# Reshaping a minibinder against a DUF2267 protein

The surface this binder covered was a largely hydrophobic face of neighboring helices, with charged side chains around its rim. The target was a DUF2267 domain-containing protein from Actinomycetota, and the 72-residue binder lay against it with its second and third helices and the loop between them.

Target sequence: MGVDPSVNTRLYPYLTSLGDKVVAACPGRTADVIAHAIRGALGLPSPDIADLSAAESIVHMIAEQFVIDVHGVTEEQFASLKNHFDEPQIVAMLFRMALTDGLGKLEKVA

Starting binder: MSEKKEKLVEEFEEEVKEVAEERKDSPNRGKIMAFLQSFLKALYLIYRMNLGNVEEGVKIAREVRDEIVKAV

Computed backbone of the complex, before any changes:
Amino acid sequence: MGVDPSVNTRLYPYLTSLGDKVVAACPGRTADVIAHAIRGALGLPSPDIADLSAAESIVHMIAEQFVIDVHGVTEEQFASLKNHFDEPQIVAMLFRMALTDGLGKLEKVA
Amino acid sequence: MSEKKEKLVEEFEEEVKEVAEERKDSPNRGKIMAFLQSFLKALYLIYRMNLGNVEEGVKIAREVRDEIVKAV
């Protein structure tokens, strides 16, 4: 039986609301690219994403590295990300990574 | 390098360690820690990339901590 959803009635509405705000602030398809990369790295069902642009490929690589070892994100990857996105967009994408990683890990425990 | 931004992230990291100690015997400790570590990763990158909004980021991470601790 894993997690009992009724026990977490306050937590899930809060996380859903936060997640919706974060996703809305992510540019284009990047919220789905992040979900694809992170859930894939965790071995979970992930959204299909095809034909990644250069910008989306950088986001995908950083999101995978976020799961595996966040300290492995390189200065070159930072520079590439900043070339494609502004700071509010990058912050939103990073919180999307945190939420996706954290929720995915909770899901696997079930 | 901003000492204020670095200090805020370090303070949250210490707060996460306090949660771990308070819940060392809890069966939910691993779930709580995994989730909070994901947010520490994001704050680390915000700081390392010298992005603005570290203060708001730490505020969000503290709210997440408070809600997850209540839920489990």

All structures and outcomes here came from computation, not experiment. Each candidate was built on the best design so far and compared with it. Replacements always refer to the binder, and the residues they contact belong to the target.

## M49F + V72F

With M49F + V72F, binding was predicted to improve. Near the end of helix 2, M49 had touched target F78, L81, K82 and I90. The phenylalanine lay against V73, T74, E75 and F78 instead, keeping the backbone hydrogen bond to K82. At the binder's tip, F72 reached target V7, where valine had made no lasting contact. Either ring could have helped by covering more surface, and both were carried forward.

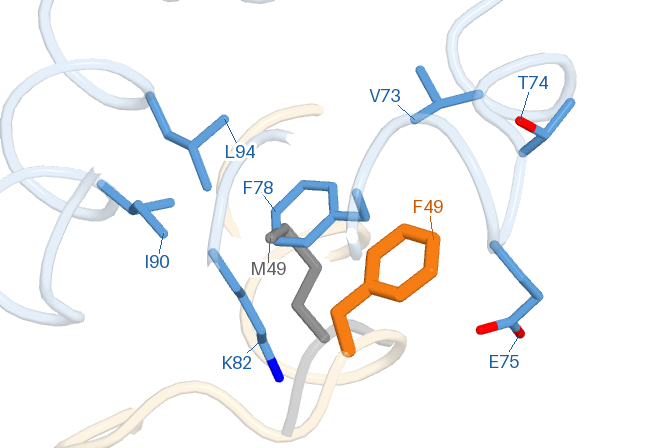
M49F beside target V73, E75, F78 and K82, with the old side chain gray, the new one orange and target residues blue. These views use one predicted model apiece and draw its polar contacts as dashes; only those that persist from model to model count as bonds in the text.

## L51N + E67M

Next came L51N + E67M, which left predicted binding about the same. Loop residue 51 gave up its packing against target F78, E87 and V91, merely grazing E87, while M67 in helix 3 stayed on Y14. Binder E63 gained a salt bridge to target K21, perhaps offsetting the loss. Neither replacement was kept.

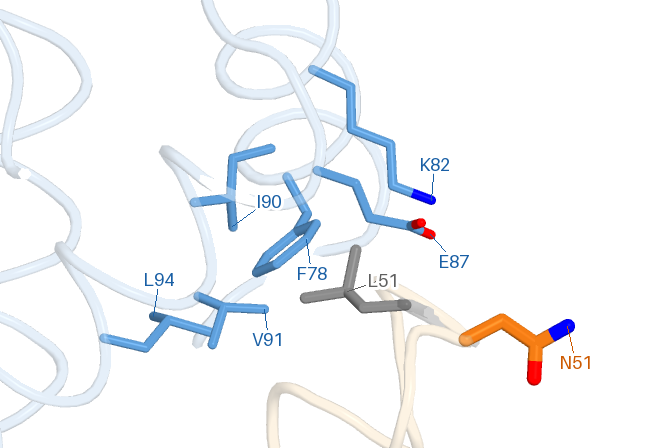
L51N near target F78, E87 and V91.

## K31N + E63K + I68P + A71L

Compared with the best design so far, K31N + E63K + I68P + A71L gave far looser predicted binding. N31 kept target L106 but lost V109, K63 only brushed Y14 and L18, P68 left L11, and L71 kept L11 but lost V7. Proline lacks the backbone NH a helix needs, so distortion of helix 3 was a plausible cause, though untested alone. The set was dropped.

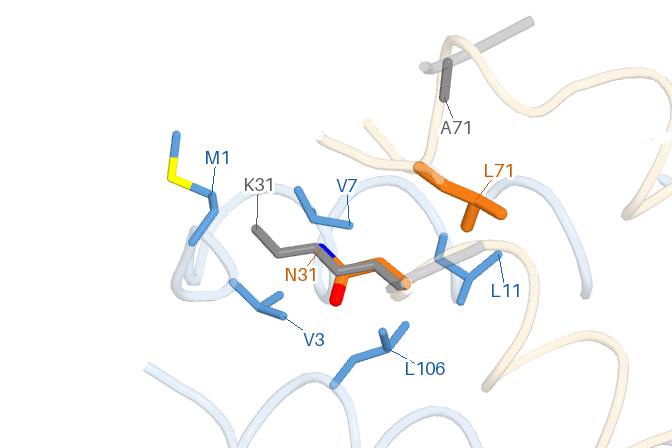
A71L and K31N near target V7, L11 and L106, with the old binder laid onto the new pose.

## F35N + E67Q

The model indicated that F35N + E67Q weakened the interface. F35 in helix 2 had sat among target L15, G102, L103 and L106, and asparagine reached only G102 and L106. Q67 still lay on Y14. A polar amide among leucines was the likelier problem, since it would shed water without finding good partners. Both were discarded.

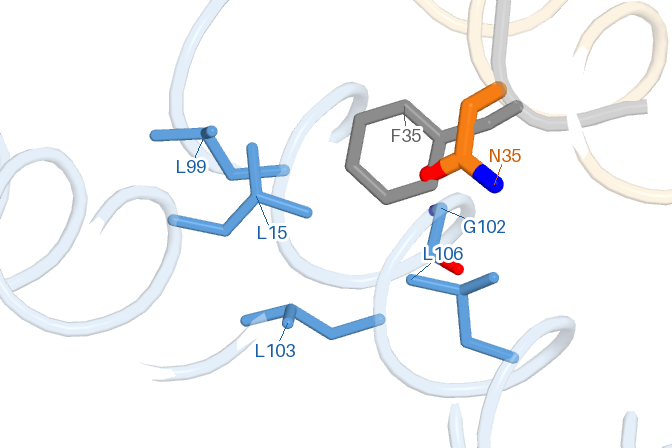
F35N among target L15, G102, L103 and L106.

## E63L + F72H

With E63L + F72H, the target was expected to be held more weakly. L63 packed against target Y14, which glutamate had only skimmed, and H72 remained on V7. However, binder V64 and I68 lost Y14 and L11, suggesting that helix 3 sat less well. Histidine may also have suited valine less than phenylalanine did. The pair was not retained.

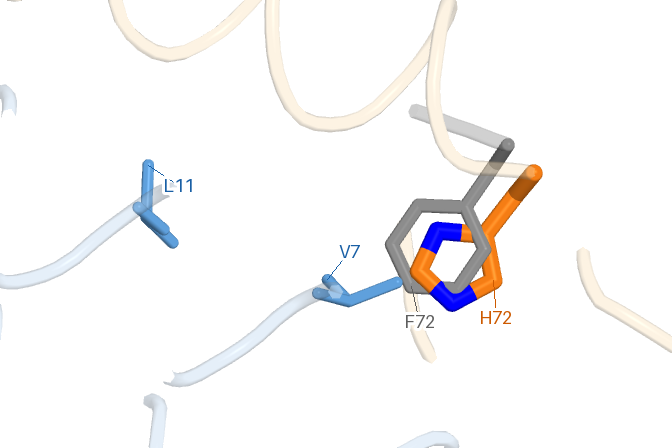
F72H beside target V7 and L11.

## L45N + I46V

Making L45N + I46V was predicted to give poorer binding. L45 in helix 2 had filled a hydrophobic patch of target F66, V70, V73 and L94, and asparagine retained only L94. The shorter V46 lost F95 and hardly reached V91 and L94. Both changes withdrew nonpolar surface from the middle of the interface, which probably explained the decline. The original residues stayed.

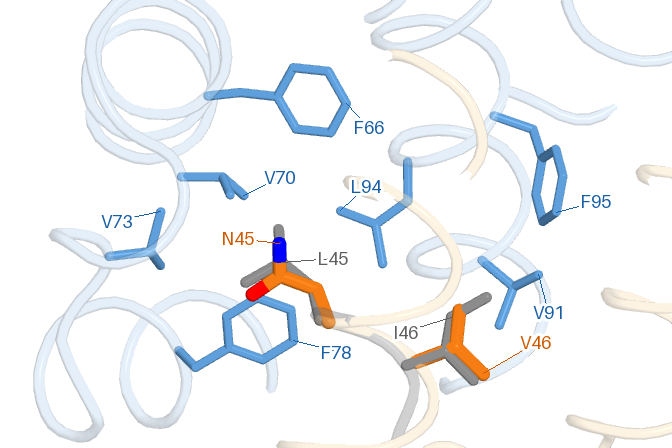
L45N and I46V facing target F66, V70, V73, L94 and F95.

## I60Y + E67Q + K70Q + F72I

This candidate carried I60Y + E67Q + K70Q + F72I, and its computed binding was diminished. Y60 in helix 3 kept target F95 but traded L18 for V22. Q67 and I72 preserved the contacts with Y14 and V7, and Q70 gained a backbone hydrogen bond to R10. The contacts did not clearly explain the result, and the set was left behind.

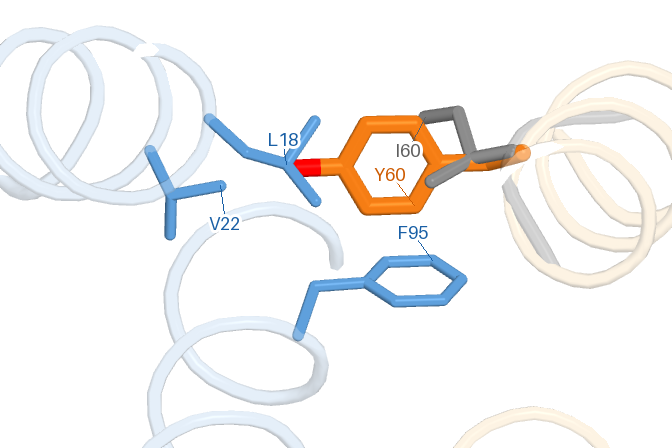
I60Y among target L18, V22 and F95.

## F35L + L43Y + F49Y + L51E

Against the best design so far, F35L + L43Y + F49Y + L51E produced much looser modelled binding. L35 lost target L15 and L103, and Y43 lost leucine's faint touch on F95. Y49 added hydrogen bonds to the backbone of V73 and E75. E51 abandoned F78 and V91 and barely met E87. Asparagine had been tolerated at 51, so repulsion between the glutamates may have mattered more than the lost packing. None was kept.

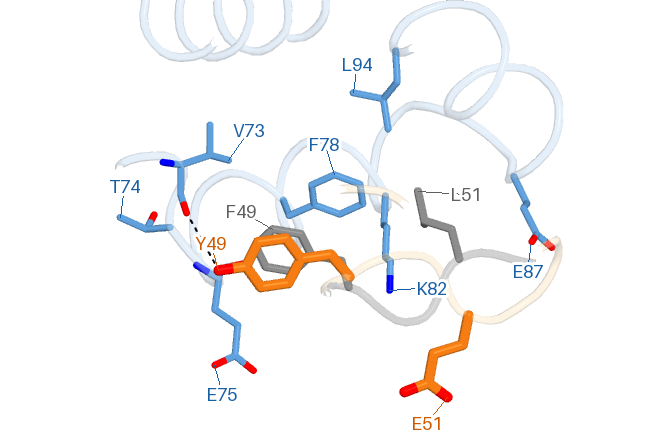
F49Y and L51E near target V73, E75, F78 and E87.

## Y44N + F49I

According to the model, Y44N + F49I weakened the interface. Y44 in helix 2 had covered target V70 and H71, whereas asparagine made no stable contact. I49 packed on F78 and K82 but no longer reached V73, T74 or E75. Reduced coverage of this edge may have contributed, although neither replacement was isolated. Both were dropped.

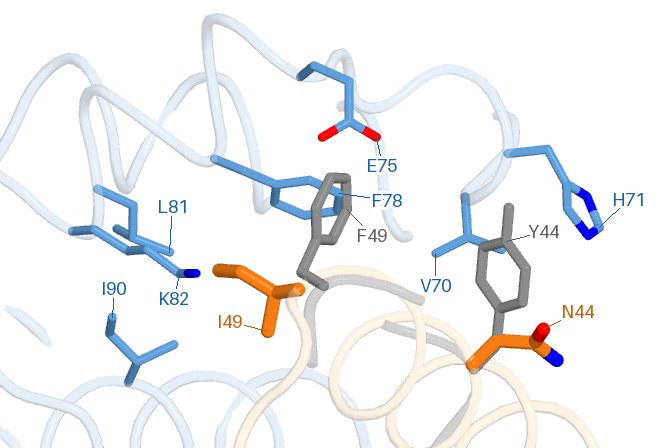
F49I and Y44N near target V70, H71, E75, F78 and K82.

## A42G + G52A + I60H + E67D

With A42G + G52A + I60H + E67D, the predicted hold on the target was far weaker. A42 had nestled against target F66 and L94, but glycine scarcely touched F66. H60 lost both L18 and F95. A52 kept the backbone hydrogen bond to E87, and D67 stayed on Y14. Lost hydrophobic packing on both helices was a likely cause, perhaps compounded by glycine's poor helix propensity. The set was discarded.

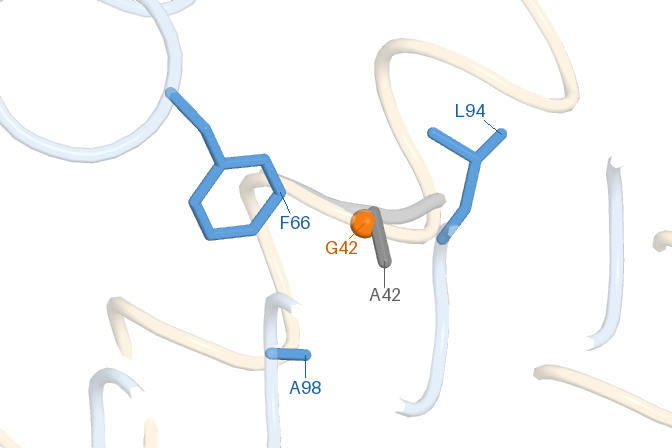
A42G facing target F66, L94 and A98.

## F39V + I68F

Introducing F39V + I68F made poorer binding likely. F39 in helix 2 had spanned target F95, A98 and L99, while valine only grazed A98. F68 kept L11 and reached L106, but binder F35 lost L106 in turn. The added bulk apparently did not make up for the space left at 39, and neither replacement was adopted.

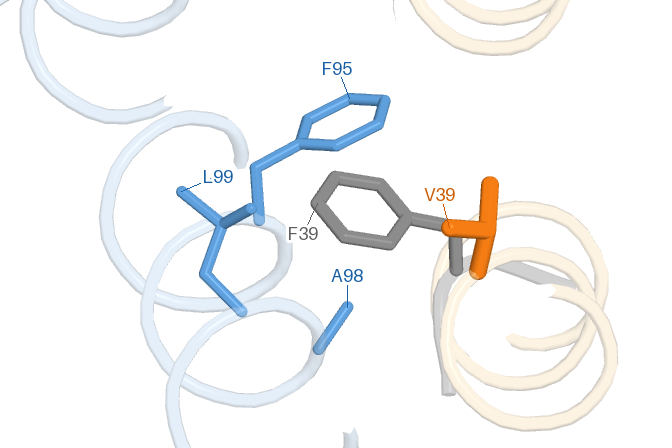
F39V beside target F95, A98 and L99.

## F35I + N53Y

The next pair, F35I + N53Y, enhanced predicted binding. I35 touched only target G102, giving up L15, L103 and L106. Loop residue N53 had made no persistent contact, but tyrosine lay across E87, P88 and V91. A flat ring suits proline and valine, so this new patch was the more plausible source of the gain, though it was not tested separately. Both were carried forward.

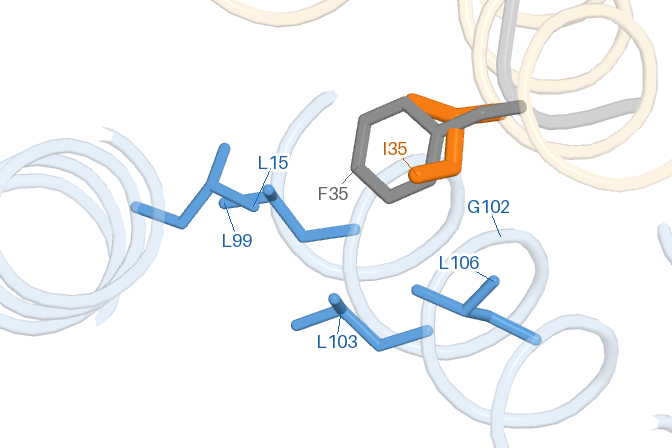
F35I among target L15, G102, L103 and L106.

## V16A + S38A + Y44D + F49M

Relative to the new best design so far, V16A + S38A + Y44D + F49M gave roughly equivalent computed binding. Position 16 in helix 1 stayed clear of the target. A38 in helix 2 kept its packing on A98 and D101 but lost serine's hydrogen bonds to D101 and the G102 backbone. D44 lost V70 and barely reached H71. M49 returned to F78, L81, K82 and I90, while binder L45 and R48 regained F78, possibly compensating. The set was not kept.

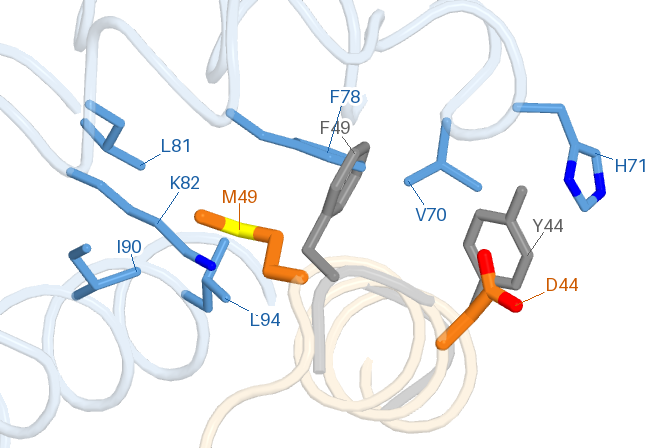
F49M and Y44D near target V70, H71, F78, L81 and I90.

## S38N + I60D

The model had S38N + I60D weakening the interface. N38 packed on target A98, D101 and G102 without serine's hydrogen bonds. Alanine had lacked those too, so their loss seemed an insufficient explanation. D60 replaced isoleucine's packing on L18 with glancing contacts to L18 and F95, and a charge beside those hydrophobic residues was probably costly. Both were dropped.

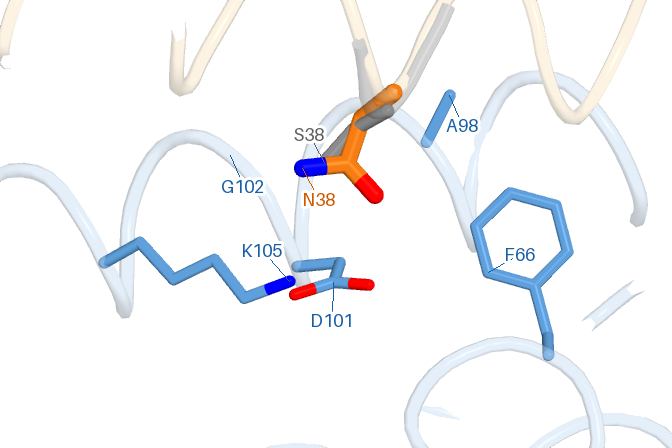
S38N beside target A98, D101 and G102.

## S38A + N50L + E67Q + I68V

With S38A + N50L + E67Q + I68V, the target was predicted to be held more tightly. N50 in the loop had only brushed target E87, whereas leucine packed against F78, E87 and I90. A38 again sat on A98 and D101 without hydrogen bonds, Q67 stayed on Y14, and V68 touched L11 as lightly as isoleucine had. Binder A42 and I60 also gained target F95, and F72 regained V7. The added hydrophobic contact at 50 was the most obvious explanation, but the credit could not be divided. All four were carried forward.

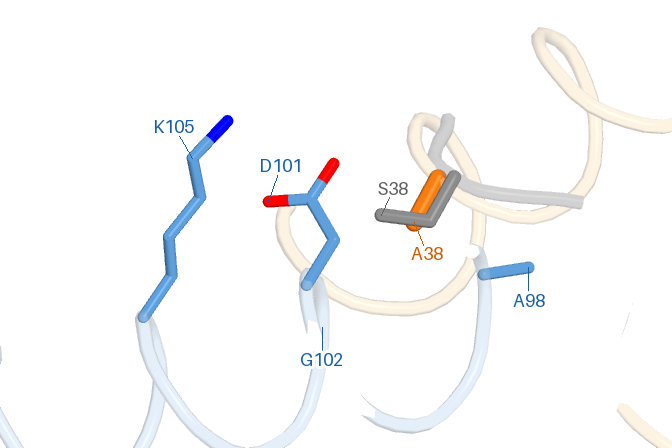
S38A beside target A98, D101, G102 and K105.

## G30L + G57A

After G30L + G57A, binding was expected to be comparable. Position 30 in helix 2 made no regular target contact with either side chain. In helix 3, alanine's methyl group turned a slight touch on target F95 into packing, apparently too little to matter. Neither was retained.

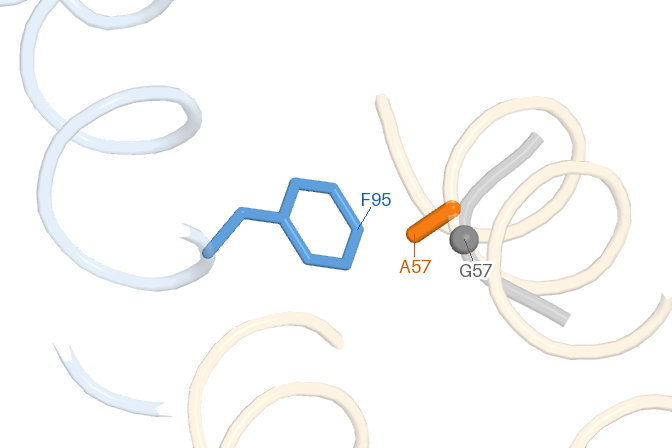
G57A beside target F95.

## The resulting design

The best design overall combined F35I + S38A + M49F + N50L + N53Y + E67Q + I68V + V72F. Its predicted binding was far better than that of the starting design, and its interface was modelled with confidence.

Final binder: MSEKKEKLVEEFEEEVKEVAEERKDSPNRGKIMAILQAFLKALYLIYRFLLGYVEEGVKIAREVRDQVVKAF

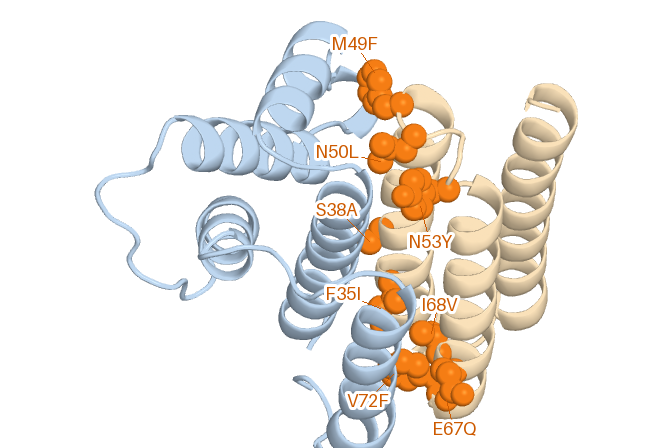
The whole final complex, with the target pale blue, the binder pale orange and side chains that differ from the start as orange spheres.

## What this target wants from a binder

The predictions favored a hydrophobic center on helix 2, with a large ring at binder 39 against target F95, A98 and L99, alanine at 42, leucine at 45 and isoleucine at 46. Alanine sufficed at 38, and isoleucine at 35. Binder K41 supplied a salt bridge to target D101, and R48 a hydrogen bond to the V73 backbone, though neither was varied.

The favored designs also extended nonpolar coverage outward, with phenylalanine at 49 by target F78, leucine at 50 by F78 and I90, tyrosine at 53 over P88 and V91, and phenylalanine at 72 on V7. Isoleucine remained the preferred residue at 60, near target F95.

Because replacements always came in groups, the warnings are inferences. The predictions argued against shrinking the central side chains, placing polar residues at 35, 45 or 60, putting an acid at 51 beside target E87, and introducing glycine at 42 or proline at 68 within the binding helices.